Nanobody variants against Bacteroidota ClpX

The target is the ATP-dependent Clp protease ATP-binding subunit ClpX from Bacteroidota.

Target sequence: MLTYLSPLDRHALRNILTEPKNSIIKQYVKLFAMDGVTLTFAPETLDYIVDKAVEYKLGARGLRSIVESVMIDAMFESPSAQRKEFTVTLDYAKRQLEKSRQQTAHD

Starting nanobody, numbered sequentially along its chain: QLQLVESGGGLVQAGGSMRLSCAASGFPSNAVSGWHRQAPGKQRELVAKIFYGSIDYDDSVKGRFTISRDNTKNTVYLQMNSLKVEDTAVYYCAAFYRSDDGIAMYWGQGTQVTVSS

Predicted complex (target, then binder):
Amino acid sequence: MLTYLSPLDRHALRNILTEPKNSIIKQYVKLFAMDGVTLTFAPETLDYIVDKAVEYKLGARGLRSIVESVMIDAMFESPSAQRKEFTVTLDYAKRQLEKSRQQTAHD
Amino acid sequence: QLQLVESGGGLVQAGGSMRLSCAASGFPSNAVSGWHRQAPGKQRELVAKIFYGSIDYDDSVKGRFTISRDNTKNTVYLQMNSLKVEDTAVYYCAAFYRSDDGIAMYWGQGTQVTVSS
Repeated sequence: MLTYLSPLDRHALRNILTEPKNSIIKQYVKLFAMDGVTLTFAPETLDYIVDKAVEYKLGARGLRSIVESVMIDAMFESPSAQRKEFTVTLDYAKRQLEKSRQQTAHD
Repeated sequence: QLQLVESGGGLVQAGGSMRLSCAASGFPSNAVSGWHRQAPGKQRELVAKIFYGSIDYDDSVKGRFTISRDNTKNTVYLQMNSLKVEDTAVYYCAAFYRSDDGIAMYWGQGTQVTVSS
């Protein structure tokens, strides 16, 4: 059995990002709100984050690490940007994860 | 209890060098940390950050500025070389803190850097 991913595994991981009272996503939303910024994630971005956690075989613990990698630049830029809203798009998340992997995947 | 204190700023001639320090009391030695600056009448901008084993610089300072840390002193440095008048700003240290209760960003009070022509 080669590389088959169950939709239920992805669904469970996706719910972990947003469903708990103090979920990973809610923590970042709260952090940005303290700077007056409304943070949102496109639904396809959440799916992408879950897919990467599964691809890297990191499971639920890996969700936190991947979201951190996606958000680190925005966290440090948020007070400077003077924006009232920030949406994490799929394209942005892809760029951020590719940047992070290139900085650590050196052969 | 958590505190970031910047030092090392002052007046320097264009083309010169200066090193800023940020003492990070109460933070883990590997805390995600960075430097920002704010020039008069402008918005605060990211200069550099250190993210675990990775370092990232704003394009305007690449090749001239170097961020580093000394884990034994829990101190983050910004070495600034080939300084330009446009580097004049208040420089702020920032650090990311994660605990069981959540996440937060902390900021220092800033240190003035003035580059004269």

All structures and binding outcomes here are computed predictions, and none comes from an experiment.

What does Ile103Tyr do in the nanobody's CDR3 loop? It is predicted to be harmful. Ile103 rests against Gln27, Tyr28 and Leu31 on a target helix, whereas the tyrosine design cannot be placed reliably on the target. A bulky ring with a polar tip may fit this patch less well than a compact hydrocarbon.

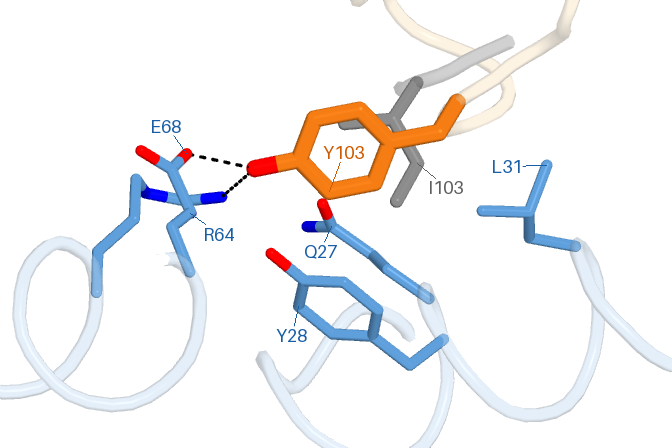
Ile103Tyr, with the old side chain in gray, the new one in orange, and target residues including Gln27, Tyr28 and Leu31 in blue. These views use one predicted model apiece and draw its polar contacts as dashes; the text goes by what most predictions agree on, which may be fewer bonds.

How does the starting design fare with Ser33Trp in CDR1 plus Phe96Tyr and Met105Asp in CDR3? It is predicted to bind far worse. Originally, Phe96 touches the target's Met75 and Met105 its Phe76, which Ser33 only grazes. No dependable complex emerges for the variant. Putting charged aspartate against Phe76 is a plausible cost, though any of the three mutations could contribute.

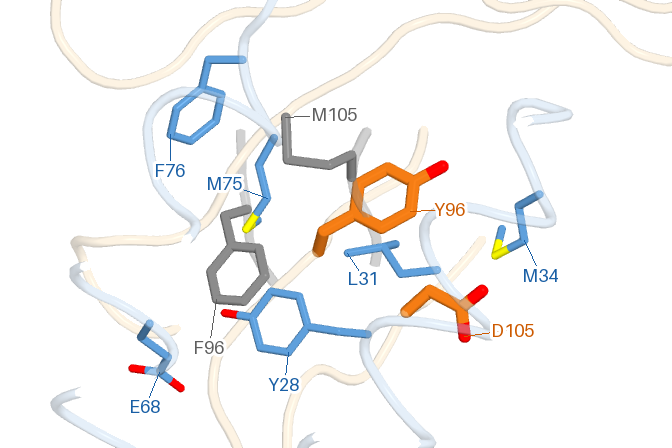
Phe96Tyr and Met105Asp, near target residues including Met75 and Phe76.

What about Ser33Glu, Phe96Leu and Ile103Glu together? This design is predicted to bind much more weakly than the start. Its new contacts are uncertain, but it removes the ring beside the target's Met75 and brings negative charges toward the target's Phe76 and Leu31. Those greasy surfaces probably offer little to replace the water around a glutamate.

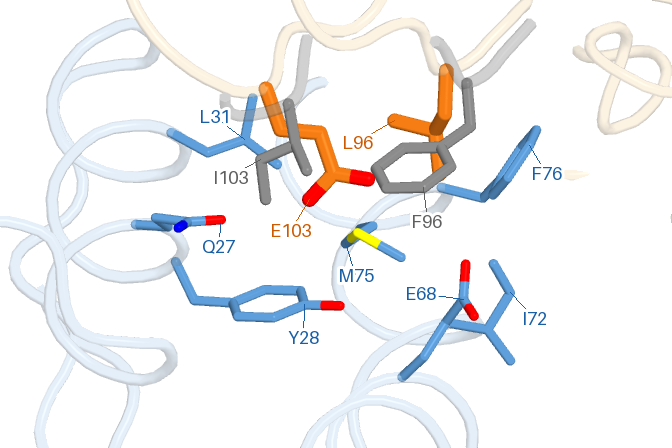
Ile103Glu and Phe96Leu overlaid on the starting pose, with target Tyr28, Leu31 and Met75.

Does Lys49Ser, in CDR2, make a difference? Yes, it is predicted to be very harmful. Lys49 lies along the target's Ile72, Asp73 and Phe76 and forms a salt bridge with Asp73, despite the like charge of target Lys99 nearby. The serine design has no clear binding arrangement, probably because a short, neutral side chain supplies neither the reach nor the charge.

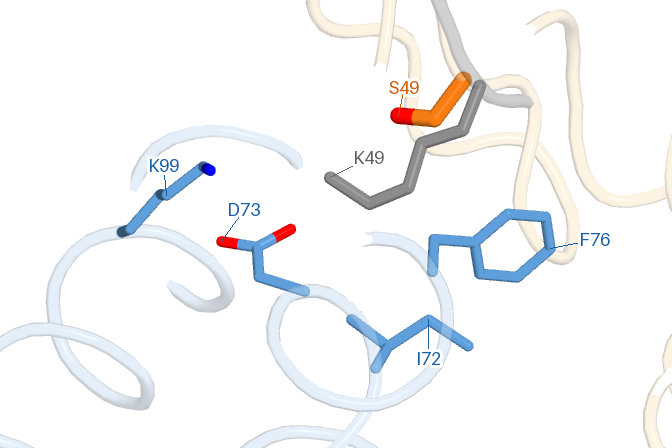
Lys49Ser overlaid on the starting pose, with target Ile72, Asp73, Phe76 and Lys99.

What happens with Val32Tyr and Gly34Asp in CDR1 and Asp56Thr in CDR2? Predicted binding is far worse than for the start. There, Val32 meets the target's Ile72 and Phe76, Gly34 skims that same ring, and Asp56 pairs with target Lys99 while sitting near the like charge of Asp73. The variant's placement is unresolved, so crowding, a buried charge and a lost salt bridge all remain possible causes.

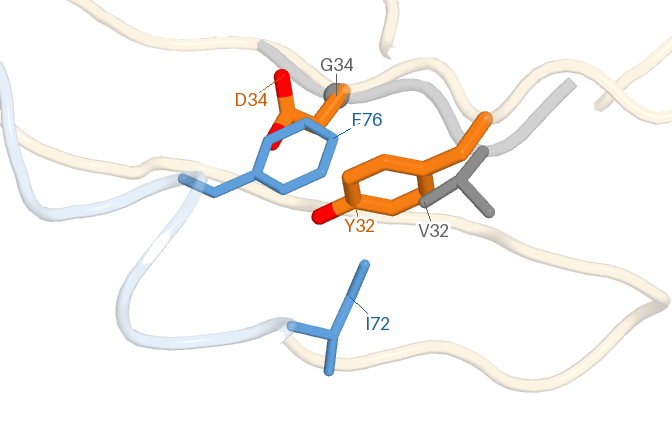
Val32Tyr and Gly34Asp superimposed on the starting pose, beside target Ile72 and Phe76.

What does Ile103Glu do on its own? The design is predicted to bind worse than the start. Isoleucine's contacts with target Gln27, Tyr28 and Leu31 give way to no well-defined alternative. Taken with the tyrosine result, this suggests that the patch prefers an aliphatic side chain of modest size.

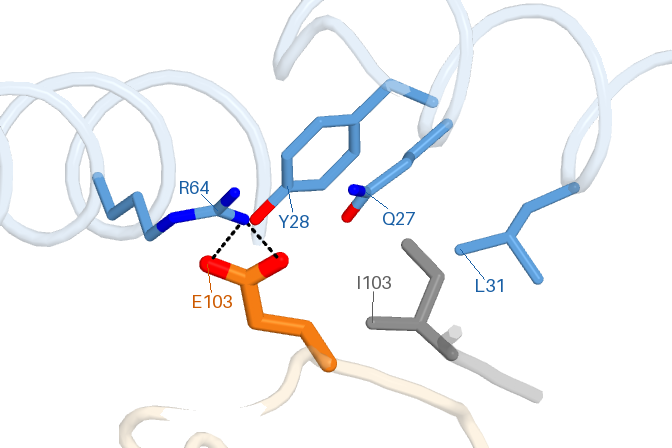
Ile103Glu beside target Gln27, Tyr28, Leu31 and Arg64.

How does the charge reversal Lys49Glu play out? The nanobody is predicted to bind far more weakly, and the start remains the best design so far. Although the variant cannot be positioned with confidence, glutamate would turn the salt bridge with target Asp73 into a repulsion. Any attraction to target Lys99 apparently fails to compensate.

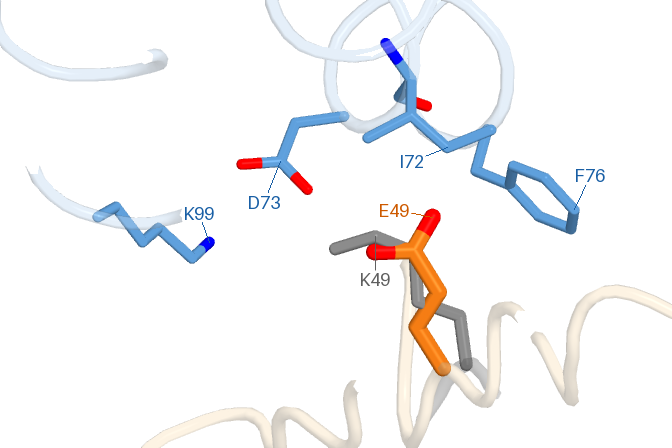
Lys49Glu overlaid on the starting pose, with target Ile72, Asp73, Phe76 and Lys99.

What follows from Val32Pro in CDR1? This design is predicted to bind far better and becomes the best design so far. Proline touches the target's Ile72 and Phe76, just as valine does. Elsewhere, Phe96 gains contact with target Leu31 and Phe76, and framework Gln43 gains a hydrogen bond to target Gln82, while His36 and Ile103 ease away from target Phe76 and Gln27, respectively. Proline restricts the backbone, so it may hold the loop in a shape that seats the whole nanobody better.

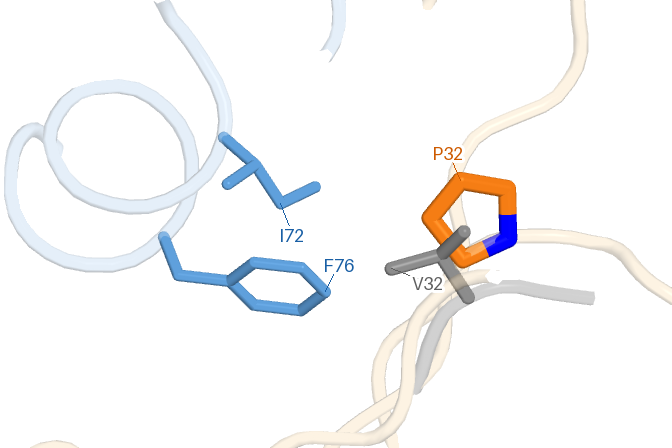
Val32Pro beside target Ile72 and Phe76.

From there, what do Pro32Leu, Phe96Met and Arg98His do? Together they are predicted to be very harmful. In the proline design, Phe96 spans target Leu31, Met75 and Phe76, while CDR3's Arg98 hydrogen-bonds to target Gln27 and Tyr28 and forms a salt bridge with Glu68. The variant, which has no reliable modelled fit, gives up the rigid proline, the phenyl ring and most of that positive charge at once, so their costs cannot be separated.

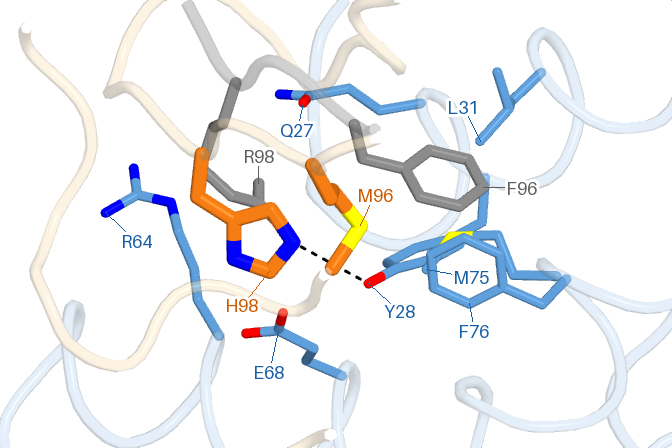
Arg98His and Phe96Met, with target residues including Gln27, Tyr28, Glu68 and Met75.

Does Asp100Gly in CDR3 matter? It is predicted to weaken binding relative to the proline design. The backbone of Asp100 hydrogen-bonds to the target's Asn22, but glycine makes no lasting contact, and Arg98 also loses its bond to target Gln27. Glycine has the same backbone groups, so added loop flexibility is a likely explanation.

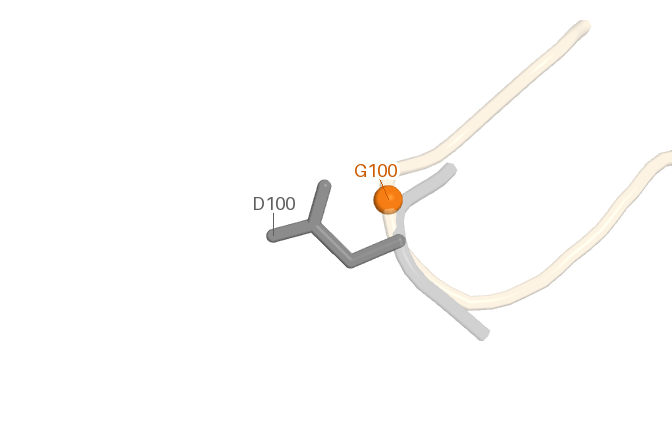
Asp100Gly, with no target residue close enough to be drawn.

How do the hydrophobic mutations Ser33Val, Phe96Leu and Ile103Val compare? They yield a design predicted to bind worse than the best so far. Position 33 still only brushes target Phe76, and Val103 keeps target Tyr28 and Leu31. Leu96, however, retains only Met75 of the ring's target partners. Met105 picks up target Met75, but the hydrogen bonds from Gln43 and Arg98 to target Gln82, Gln27 and Tyr28 disappear. Leucine's shorter reach is a reasonable suspect, though it is not tested alone.

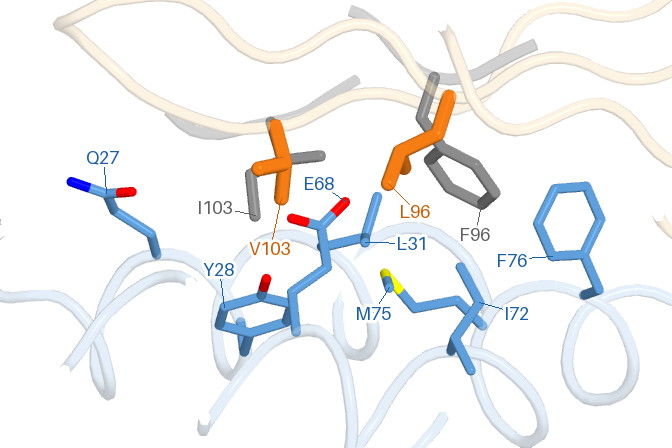
Ile103Val and Phe96Leu, with target residues including Tyr28, Leu31, Met75 and Phe76.

What comes of one mutation in each loop, Ser33Met, Phe51Ile and Gly102Glu? The design is predicted to bind more tightly, and all three join Pro32 in the best design so far. The nanobody shifts on the target. Where Phe51 meets target Glu68, Ser69 and Ile72, Ile51 meets Ile72 and Phe76. Met33 and Glu102, like the residues they replace, make only glancing contact.

In the new position, His36 again leans on target Phe76, Phe96 trades target Leu31 for Glu68 and Ile72, and Arg98 gives up its hydrogen bonds to target Gln27 and Tyr28. Closer packing around the target's Ile72 and Phe76 may explain the gain, but no single mutation can be credited.

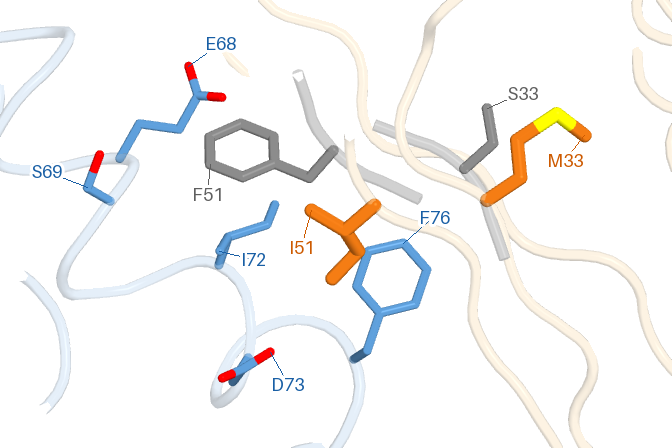
Phe51Ile and Ser33Met, with target Glu68, Ser69, Ile72, Asp73 and Phe76.

What is the effect of Glu102Tyr on this design? It is predicted to be harmless but no help, so glutamate stays. Both side chains hardly reach the target's Gln27 and Arg64, which suggests that this CDR3 position is too peripheral for the swap to matter.

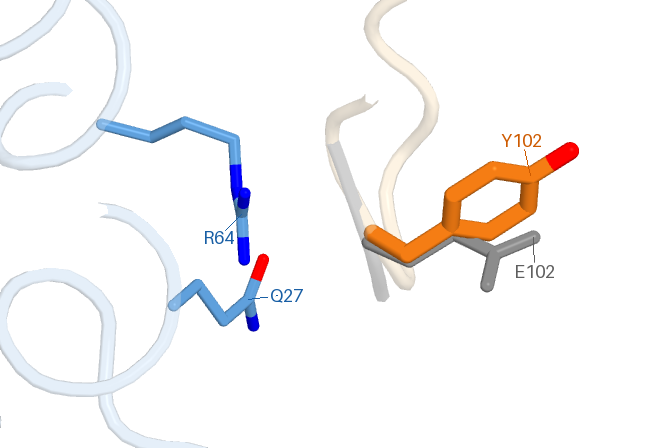
Glu102Tyr beside target Gln27 and Arg64.

And Asp100Asn? The design is predicted to bind about as well, and aspartate is kept. Position 100 now hydrogen-bonds to the target's Arg64 through its backbone, and asparagine preserves that bond. The charge seems dispensable here, consistent with the idea that glycine's earlier cost comes from flexibility.

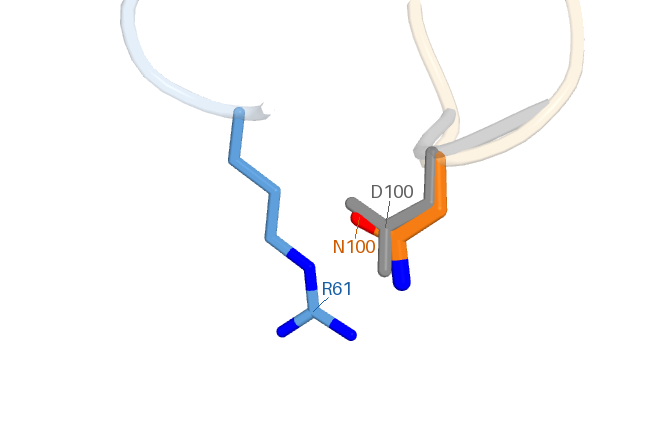
Asp100Asn, shown with target Arg61.

What if Lys49Asp and Asp56Tyr in CDR2 are combined with Ala104His in CDR3? The result is predicted to bind far worse than the best design so far. Lys49 and Asp56 supply salt bridges to target Asp73 and Lys99, while Ala104 scarcely meets target Leu31. The new contacts cannot be assigned, but losing both bridges is a likely cause, in line with the other replacements of Lys49.

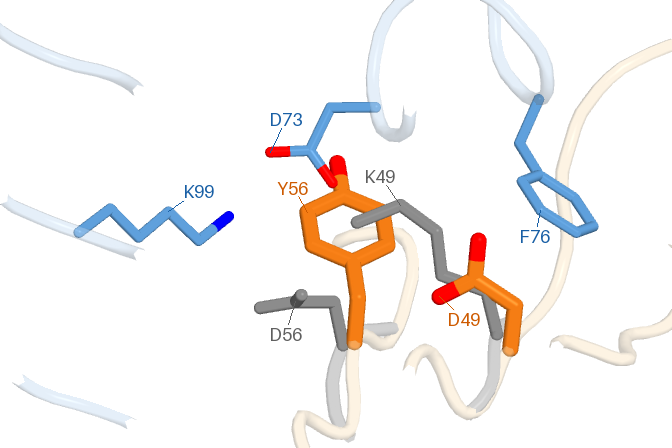
Lys49Asp and Asp56Tyr overlaid on the earlier design's pose, with target Asp73, Phe76 and Lys99.

How does Phe96Lys fare? It is predicted to be harmful. Lysine keeps the ring's contacts with target Glu68, Ile72 and Met75 and adds a salt bridge to Glu68, but it loses Phe76. Ile103 also moves from target Leu31 to Met75. The new charge pair appears to be worth less than an aromatic ring in this largely hydrophobic spot.

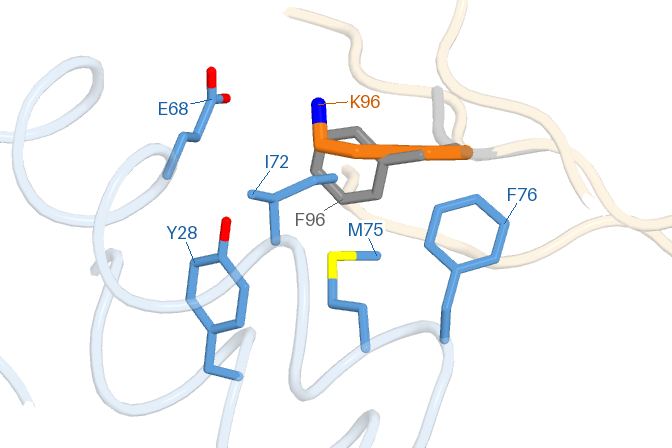
Phe96Lys among target Tyr28, Glu68, Ile72, Met75 and Phe76.

What do Ile51Lys and Ser54Phe in CDR2 do alongside Met105Asp? This design is predicted to bind much more weakly and is not carried forward. Ile51 covers target Ile72 and Phe76, Met105 covers target Met75 and Phe76, and Ser54 hydrogen-bonds to target Gln103. The variant gives no trustworthy complex. Charges on the hydrophobic patch and the missing serine hydroxyl could each play a part.

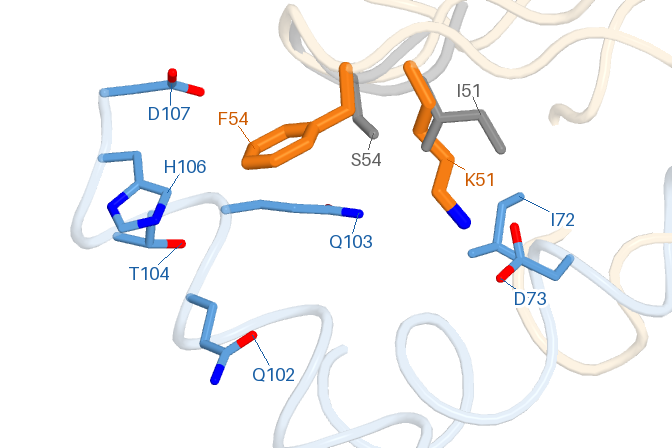
Ser54Phe and Ile51Lys superimposed on the earlier design's pose, with target residues including Ile72, Asp73 and Gln103.

The best design overall carries Val32Pro, Ser33Met, Phe51Ile and Gly102Glu. It is predicted to bind far better than the start, with moderate confidence in the modelled interface.

Final sequence: QLQLVESGGGLVQAGGSMRLSCAASGFPSNAPMGWHRQAPGKQRELVAKIIYGSIDYDDSVKGRFTISRDNTKNTVYLQMNSLKVEDTAVYYCAAFYRSDDEIAMYWGQGTQVTVSS

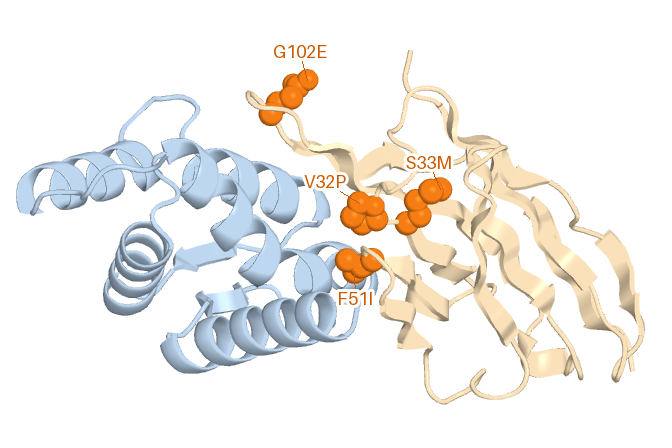
The final complex, with the target in pale blue, the nanobody in pale orange and the side chains that differ from the start as orange spheres.

The predictions favor a binder that surrounds the target's Ile72, Met75 and Phe76 with hydrophobic side chains. Proline at nanobody position 32 and phenylalanine at 96 have the most direct support. Ile51, Met105 and framework His36 and Leu46 complete the cover, though none is tested alone. Nearby, the target's Tyr28 and Leu31 appear to prefer an aliphatic residue such as Ile103.

Around this core, the predictions favor complementary charges, above all Lys49 against target Asp73. Asp56 and Arg98 pair with target Lys99 and Glu68, although their value is seen only in combined mutations. Position 100 accepts aspartate or asparagine, and 102 accepts glutamate or tyrosine. The changes the predictions disfavor are a short or acidic residue at 49, glycine at 100, tyrosine at 103, and charges in place of the hydrophobic side chains at 96, 103 and probably 105.